# Designing a minibinder for a putative AbaA-like regulatory protein from Actinokineospora

Target sequence: MVDGPDEPGADGGPAMAEVVLGVEAPGVPPASDLRRELTRRLADLGPDRLDVLHLVCGEFLANAREHGGGVRGVRVGRTAQPDVLRVEVDDHSPVLPVVMPKDIEAVTGRGMFLVESLSLAWGATPAHEGKTVWAAVPCDPIPPRPVPTDAQSGAQSAG

Starting binder: SRRERRKAIRKAKREEKRLRKKLLKAIKKIEKADDFSDPEKELIISIAISNYYRKVKAIREAVA

Computed backbone of the complex, before any changes:
Amino acid sequence: MVDGPDEPGADGGPAMAEVVLGVEAPGVPPASDLRRELTRRLADLGPDRLDVLHLVCGEFLANAREHGGGVRGVRVGRTAQPDVLRVEVDDHSPVLPVVMPKDIEAVTGRGMFLVESLSLAWGATPAHEGKTVWAAVPCDPIPPRPVPTDAQSGAQSAG
Amino acid sequence: SRRERRKAIRKAKREEKRLRKKLLKAIKKIEKADDFSDPEKELIISIAISNYYRKVKAIREAVA
């Protein structure tokens, strides 16, 4: 079995079980304020995982502003899987994108590529006023790099 | 059945190959990016690799 709970959302990603931060237009603050508030509310993640979260949120926000007609809402929350967060950004684009990494990359440049690299899953779902883009972002401690093979087999002969 | 298991194994192998190609493309793009520092690139790459291994492990367990 790949993961813990079997609770996929309607879009196939893990459902948001606890909202950590949720804002809706016209009350969506500047990105720097969102970052600061997320850091405060998720201080237990440590700096590397917070950096990853901020990169994913930042790309979604930039895409909503540049290509989605602006930000309609933002939600970050915990899932039933304790090591996975869910990020959601709503925009105003009424066109349901077939949001595949290839198609998004062709339209937006580097951004969705980054989200795919940092996320276990991501996608987009239609809404009546636009769409929601979402990502499942791991938040467990980043494991140490594997011990190199020569270190595992003991020390090589000195000089 | 035996036929269905063989089909599942072939599908898993194709998906693994697809994920590996996607990972290698991702690493090249991250390395070429101008808007990340070297430590940021290392972090992003390490996460991408970790995610790849999680997905490959799940694929292999599903057909074991």

All structures and binding effects described here, however plausible, are computed rather than measured.

## Trial 1: I47L

I47, in the binder's second helix, rests against target V52, L118 and I142. I47L is predicted to impair binding severely, and the starting design remains the current lead. The variant has no reliable placement on the target. Leucine is about as hydrophobic as isoleucine but branches farther from the backbone, so this site probably selects for shape.

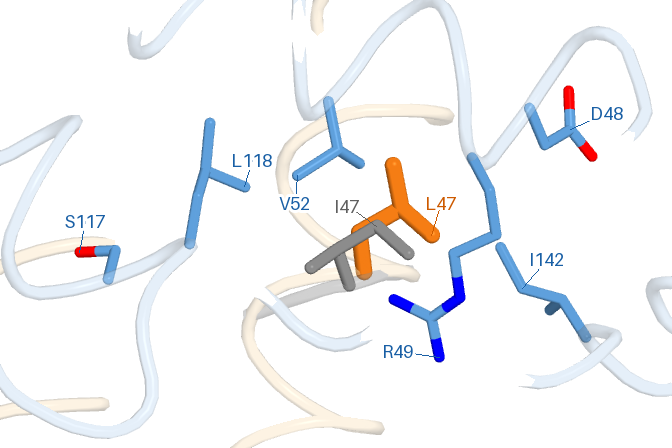
I47L near target V52, L118 and I142, with the old side chain in gray, the new one in orange and target residues in blue. The close-ups each come from a single predicted structure, whose polar contacts are dashed; the text goes by what most predictions agree on, which may be fewer bonds.

## Trial 2: I47L+R54A

The same mutation is paired with alanine at binder R54, which lies against target L120 and forms a salt bridge with D140. The pair is computed to be strongly unfavorable, again without a dependable binding mode. Since I47L alone does as much, the value of the salt bridge cannot be judged.

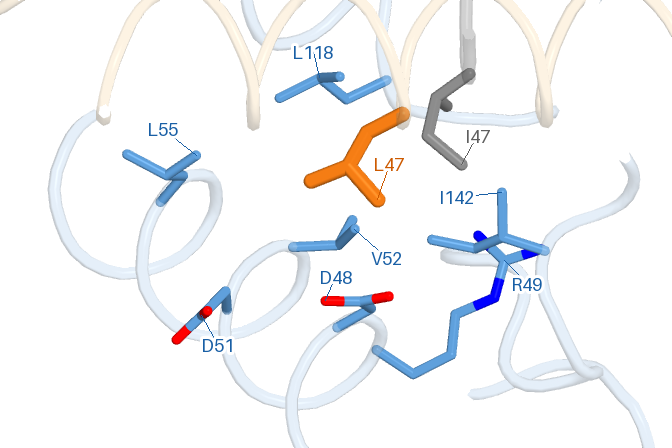
I47L among target D48, V52, L118 and I142.

## Trial 3: I30L+L43I

Binder I30, in the first helix, contacts target F113, while L43, in the second, contacts target D48 and V52. Swapping their side chains is expected to reduce affinity sharply. No trustworthy complex emerges. Altered branching may spoil the fit at either position.

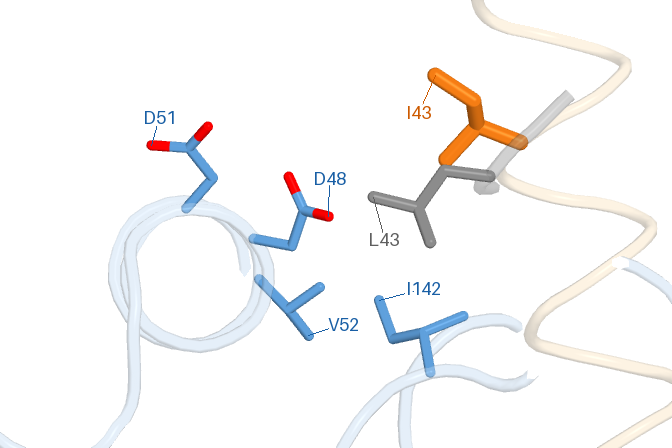
L43I beside target D48, D51 and V52.

## Trial 4: E40Q

E40, early in the binder's second helix, has no consistent partner on the target. E40Q is predicted to improve binding and becomes the current lead. Glutamine only grazes target L55, which hardly explains the gain. More plausibly, removing a negative charge eases the approach to the acidic target residues D48 and D51.

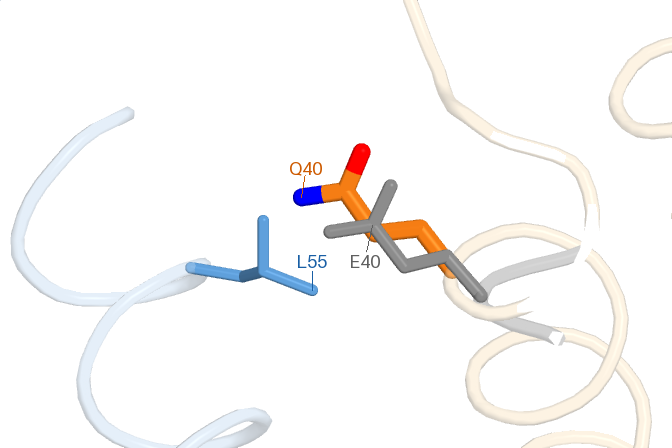
E40Q near target L55.

## Trial 5: L43G+I47L

In the current lead, binder L43 lies against target D48, D51 and V52, and I47 against target V52, L118 and I142. The double mutant is predicted to bind far more weakly and cannot be placed with confidence. Both side chains that cover V52 change at once, although I47L could account for the loss by itself.

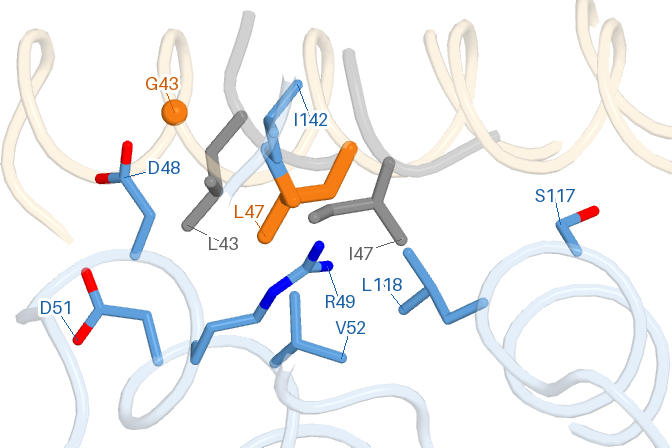
L43G+I47L facing target D48, D51, V52 and L118.

## Trial 6: F36Y+I47L

F36, in the loop between the binder's helices, touches target L114, and I47 occupies its hydrophobic site by target V52. The combination is predicted to be highly damaging. Its position on the target is uncertain, as with every I47L variant so far, so little is learned about tyrosine.

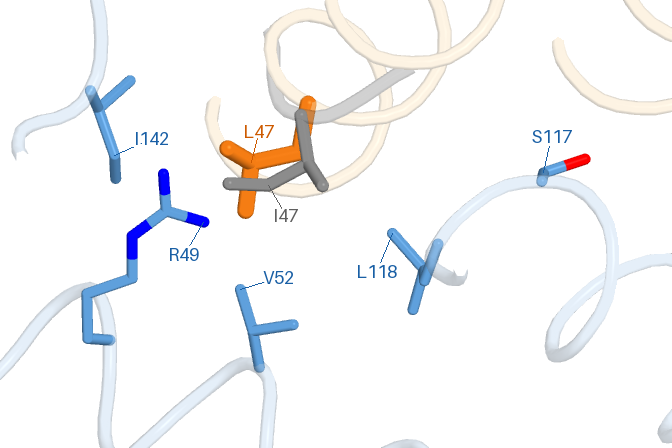
I47L with target V52, L118 and I142.

## Trial 7: S50N+K55R

In the binder's second helix, S50 skims target R49, I142, P143 and R145, and K55 leans on target L120. These mutations are expected to reduce affinity greatly. N50 meets target P143 and R55 hydrogen-bonds to the L120 backbone, but binder L23, I49 and Y53 lose target P148, V147 and R145, respectively. Losing this stretch near the target's C-terminus may outweigh the new bond.

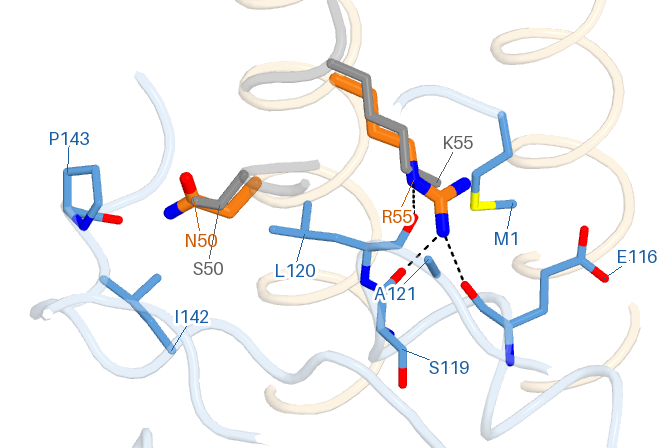
S50N+K55R near target L120, I142 and P143.

## Trial 8: K22V+F36Y

K22, in the binder's first helix, forms a salt bridge with target E116, while F36 contacts target L114. The pair is computed to be unfavorable.

The binder shifts, with V22 against target F113 and E116 and Y36 against target L55. Binder R18 takes over the salt bridge and K25 reaches F113, but E15 comes close to the like-charged E116. Binder I30 leaves F113, L43 leaves target V52, and D35 loses its salt bridge to target R110. The new contacts apparently do not repay these costs.

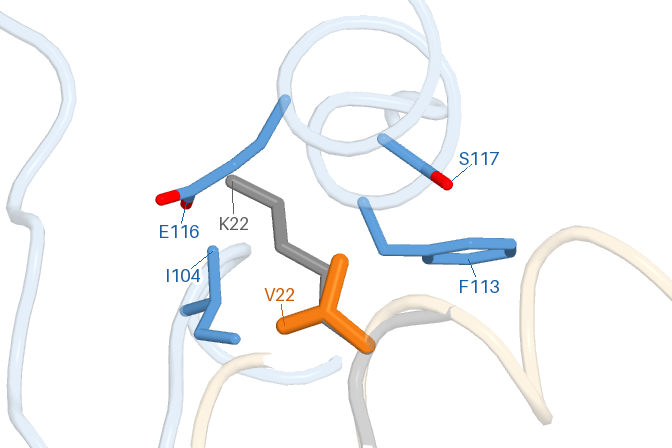
K22V by target F113 and E116, with the earlier binder overlaid on the variant's pose.

## Trial 9: F36Y+L43G

Binder F36 sits against target L114, and L43 against target D48, D51 and V52. Replacing both is predicted to impair binding severely. The binder moves, leaving Y36 in faint contact with target L55 and G43 with D48. Despite some new contacts, binder I44 loses L114 and the D35 bridge to target R110 breaks. In this arrangement, little seems to compensate for the missing leucine.

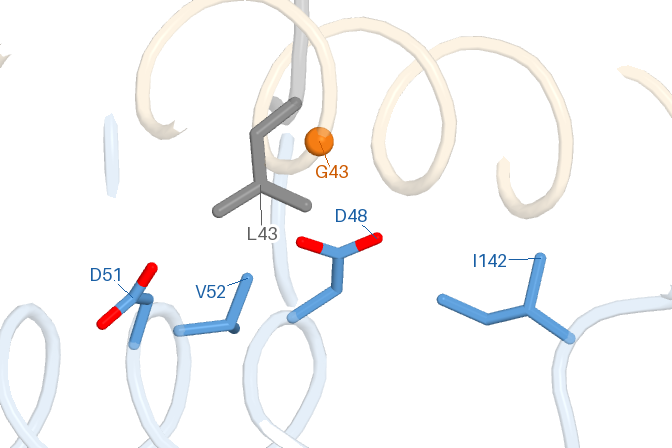
L43G opposite target D48, D51 and V52.

## Trial 10: L23V+L43I

L23, in the binder's first helix, contacts target P148, and L43 spans target D48, D51 and V52. This variant is predicted to bind much more weakly. V23 scarcely reaches P148, I43 retains only D48, and binder I49 and Y53 lose their hold on target R145 and V147. These β-branched side chains may reach less well and suit a helix less than leucine does.

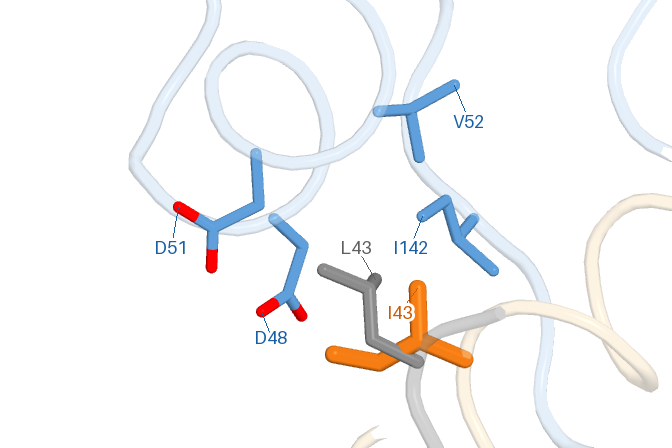
L43I next to target D48, D51 and V52.

## Trial 11: L24I+F36W

Binder L24 brushes target V147 and P148, while F36 rests on target L114. The outcome is computed to be strongly unfavorable. I24 has no persistent contact, and W36 keeps L114 as the binder shifts. Binder L23, A48 and I49 separate from target P148, S117 and R145, respectively. Accommodating the larger ring may displace the binder, though L24I could also contribute.

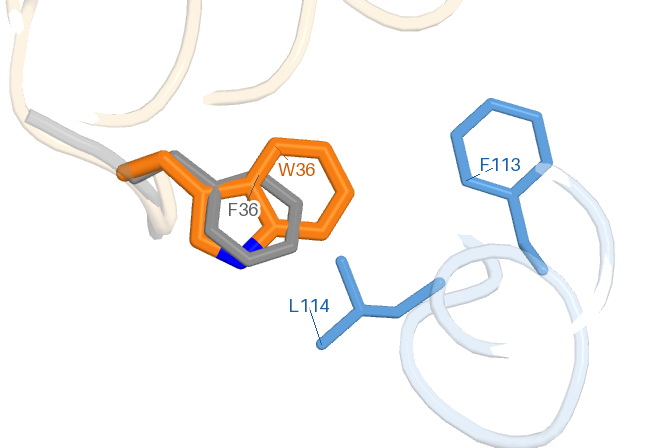
F36W by target F113 and L114, with the earlier binder overlaid on the variant's pose.

## Trial 12: L23F+K55L

Binder L23 touches target P148, and K55 lies along target L120. The two mutations are predicted to be very damaging. F23 finds no stable partner and L55 of the binder hardly meets L120, while binder K22 loses its packing against target E116 and I49 leaves target R145 and V147. Lysine's long, flexible chain may fit against L120 better than a branched one.

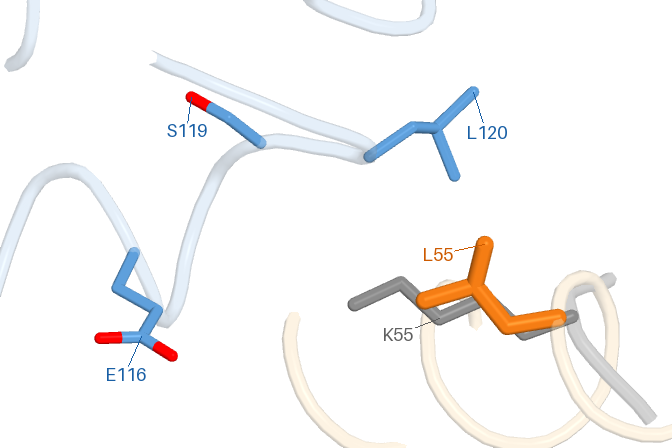
K55L near target E116, S119 and L120.

## Trial 13: I47P+A48S

Binder I47 contacts target V52, L118 and I142, and its neighbor A48 contacts target S117. A large drop in affinity is expected, and no credible binding mode is found. Proline lacks the backbone NH that a helix needs and probably distorts this central segment, obscuring any effect of serine.

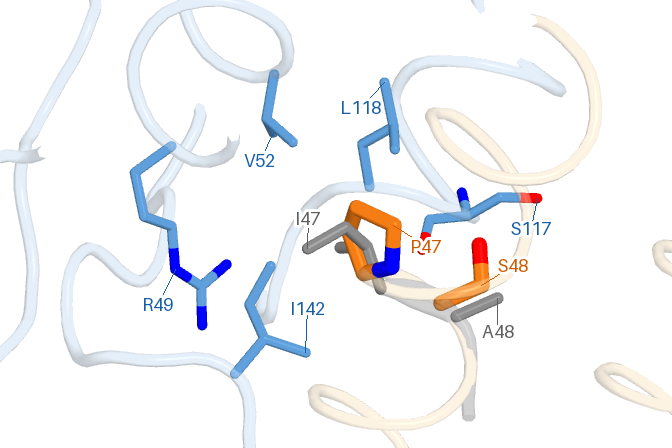
I47P+A48S near target V52, S117 and L118, with the variant overlaid on the earlier design's pose.

## Trial 14: L23W+A48L

Binder L23 rests on target P148, and the small A48 on target S117. Enlarging both is predicted to impair binding greatly. W23 makes no lasting contact, while L48 stays on S117 in a shifted complex. Binder N51 gains a hydrogen bond to the target S119 backbone, but I44 loses target L55, I49 loses V147, and K22 loses packing against E116. The added bulk may prevent close seating.

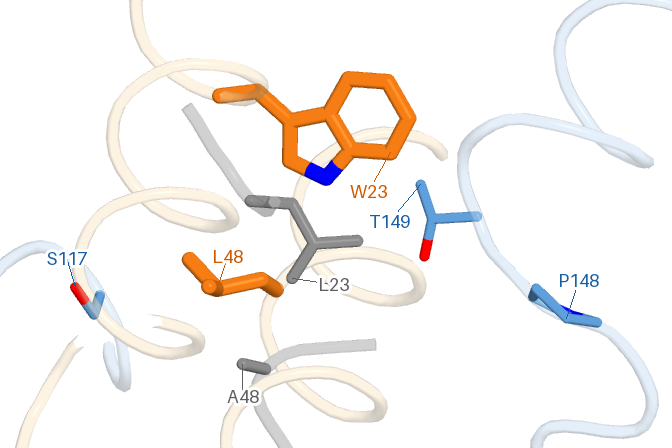
L23W+A48L with target S117, P148 and T149.

## Trial 15: K22V+A33M

Binder K22 is salt-bridged to target E116, whereas A33, in the loop, has no regular target contact. The pair is expected to enhance affinity and becomes the current lead, retaining E40Q.

V22 contacts target F113 and E116, and M33 reaches target L55. The binder shifts much as in trial 8: R18 pairs with E116, E15 approaches it and K25 meets F113, while the I30, D35 and L43 contacts lost there are lost again. The shared K22V probably drives the shift, and methionine's flexible hydrophobic chain may make it worthwhile, although neither mutation is tested alone.

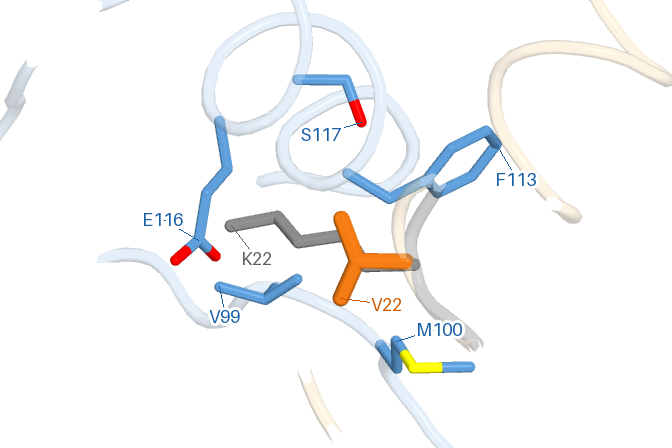
K22V by target M100, F113 and E116, with the earlier binder overlaid on the variant's pose.

## Trial 16: I47L

In the shifted lead, binder I47 lies against target D48, R49 and V52. I47L is predicted to bind more weakly. Leucine contacts target I142 instead, and binder I44 also loses V52. Isoleucine's shape thus appears to suit this region in both arrangements.

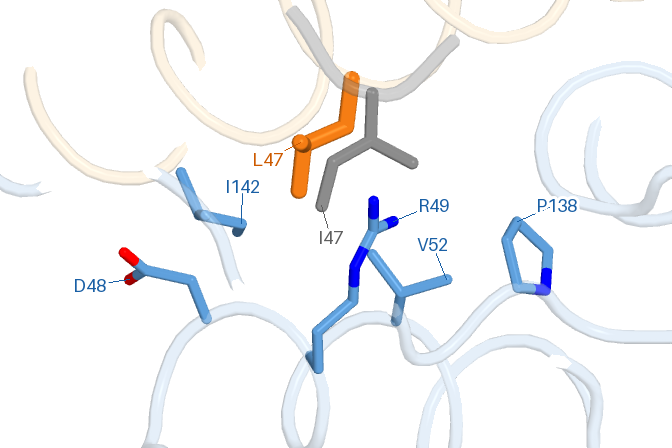
I47L amid target D48, R49, V52 and I142.

## Trial 17: A48W+Y53Q

Binder A48 contacts target S117, and Y53 lightly touches target P146, P148 and Q152. The change is computed to be strongly unfavorable. W48 reaches target I104 and F113 and hydrogen-bonds to S117, while Q53 meets P146. However, the binder moves, and although other contacts form, V22 loses F113 and R18 loses its bridge to target E116. As in trial 14, bulk at position 48 may force a poorer overall fit.

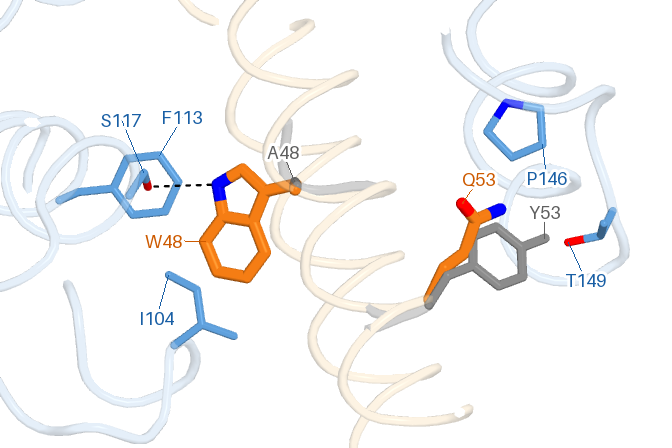
A48W+Y53Q near target I104, F113, S117 and P146, with the earlier binder overlaid on the variant's pose.

## Trial 18: F36Y+L43G

Binder F36 now rests on target D51 and L55, and L43 only on target D48. The pair is predicted to be advantageous and becomes the current lead. Y36 keeps both partners, while G43 only grazes D48.

These same mutations fared badly in trial 9. Here the ring already sits by L55 and L43 has already left target V52, so there is probably less to lose. The contacts do not explain the gain itself or show which mutation supplies it.

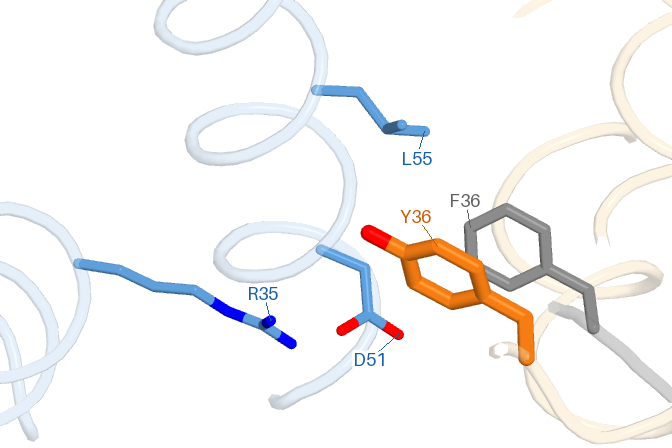
F36Y beside target R35, D51 and L55.

## Trial 19: N51W

N51, in the binder's second helix, hydrogen-bonds to the backbone of target S117 and L118. N51W is predicted to be severely damaging, leaving no reliable placement. Tryptophan probably cannot reproduce the compact amide's bonding and may crowd the site.

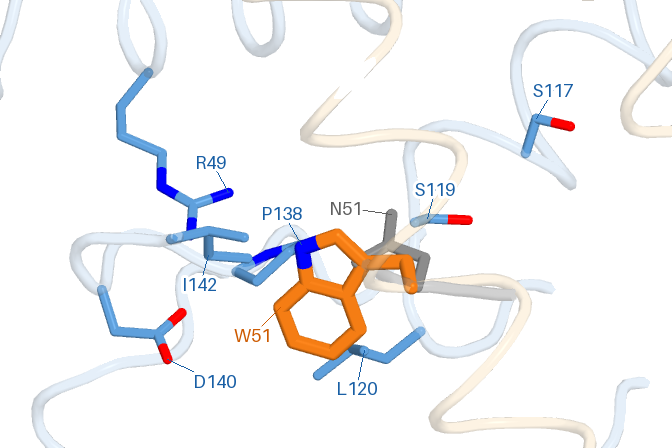
N51W near target S117, S119 and L120, with the variant overlaid on the earlier design's pose.

## The final design

The best design, from trial 18, carries K22V+A33M+F36Y+E40Q+L43G. It is predicted to bind far more tightly than the starting binder, with a confidently modelled interface.

Final binder: SRRERRKAIRKAKREEKRLRKVLLKAIKKIEKMDDYSDPQKEGIISIAISNYYRKVKAIREAVA

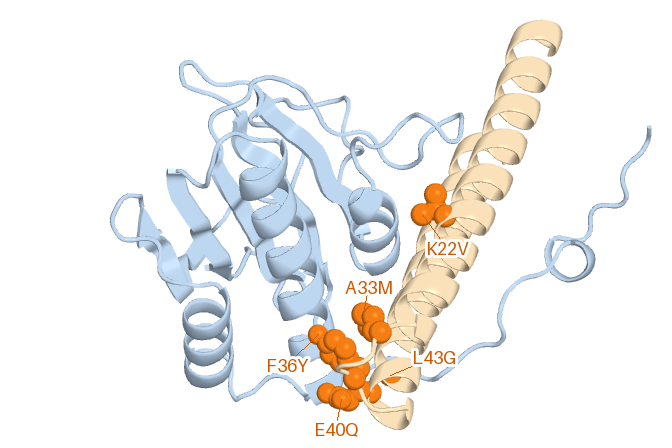
The whole final complex, with the target in pale blue, the binder in pale orange and side chains that differ from the start as orange spheres.

## What this target wants from a binder

Along the binder's second helix, the predictions favor hydrophobic side chains of a particular shape: I44 against target D51, V52, L55 and L118, and isoleucine rather than leucine at 47. A small residue appears best at 48. A compact amide at 51 bonds to the backbone of target S117 and L118, while K55 bonds to the backbone of target E116 and S119 and lies along L120. Binder R54 pairs with target D140, and S46 and I49 meet target P144 and P146.

In the first helix, V22, A26, I30 and the aliphatic parts of K25 and K29 cover the target's hydrophobic patch of M100, F113 and L114, with binder R18 answering target E116. In the loop, the predictions favor M33 and Y36 against target L55. Just beyond it they prefer neutral glutamine to glutamate at 40, which ultimately hydrogen-bonds to target D51.

The predictions argue against proline at 47 and tryptophan at 51 and, less certainly because the mutations came in pairs, against bulk at 48 or replacing L23 or K55. Glycine at 43 is favored only together with Y36, once K22V+A33M has repositioned the binder.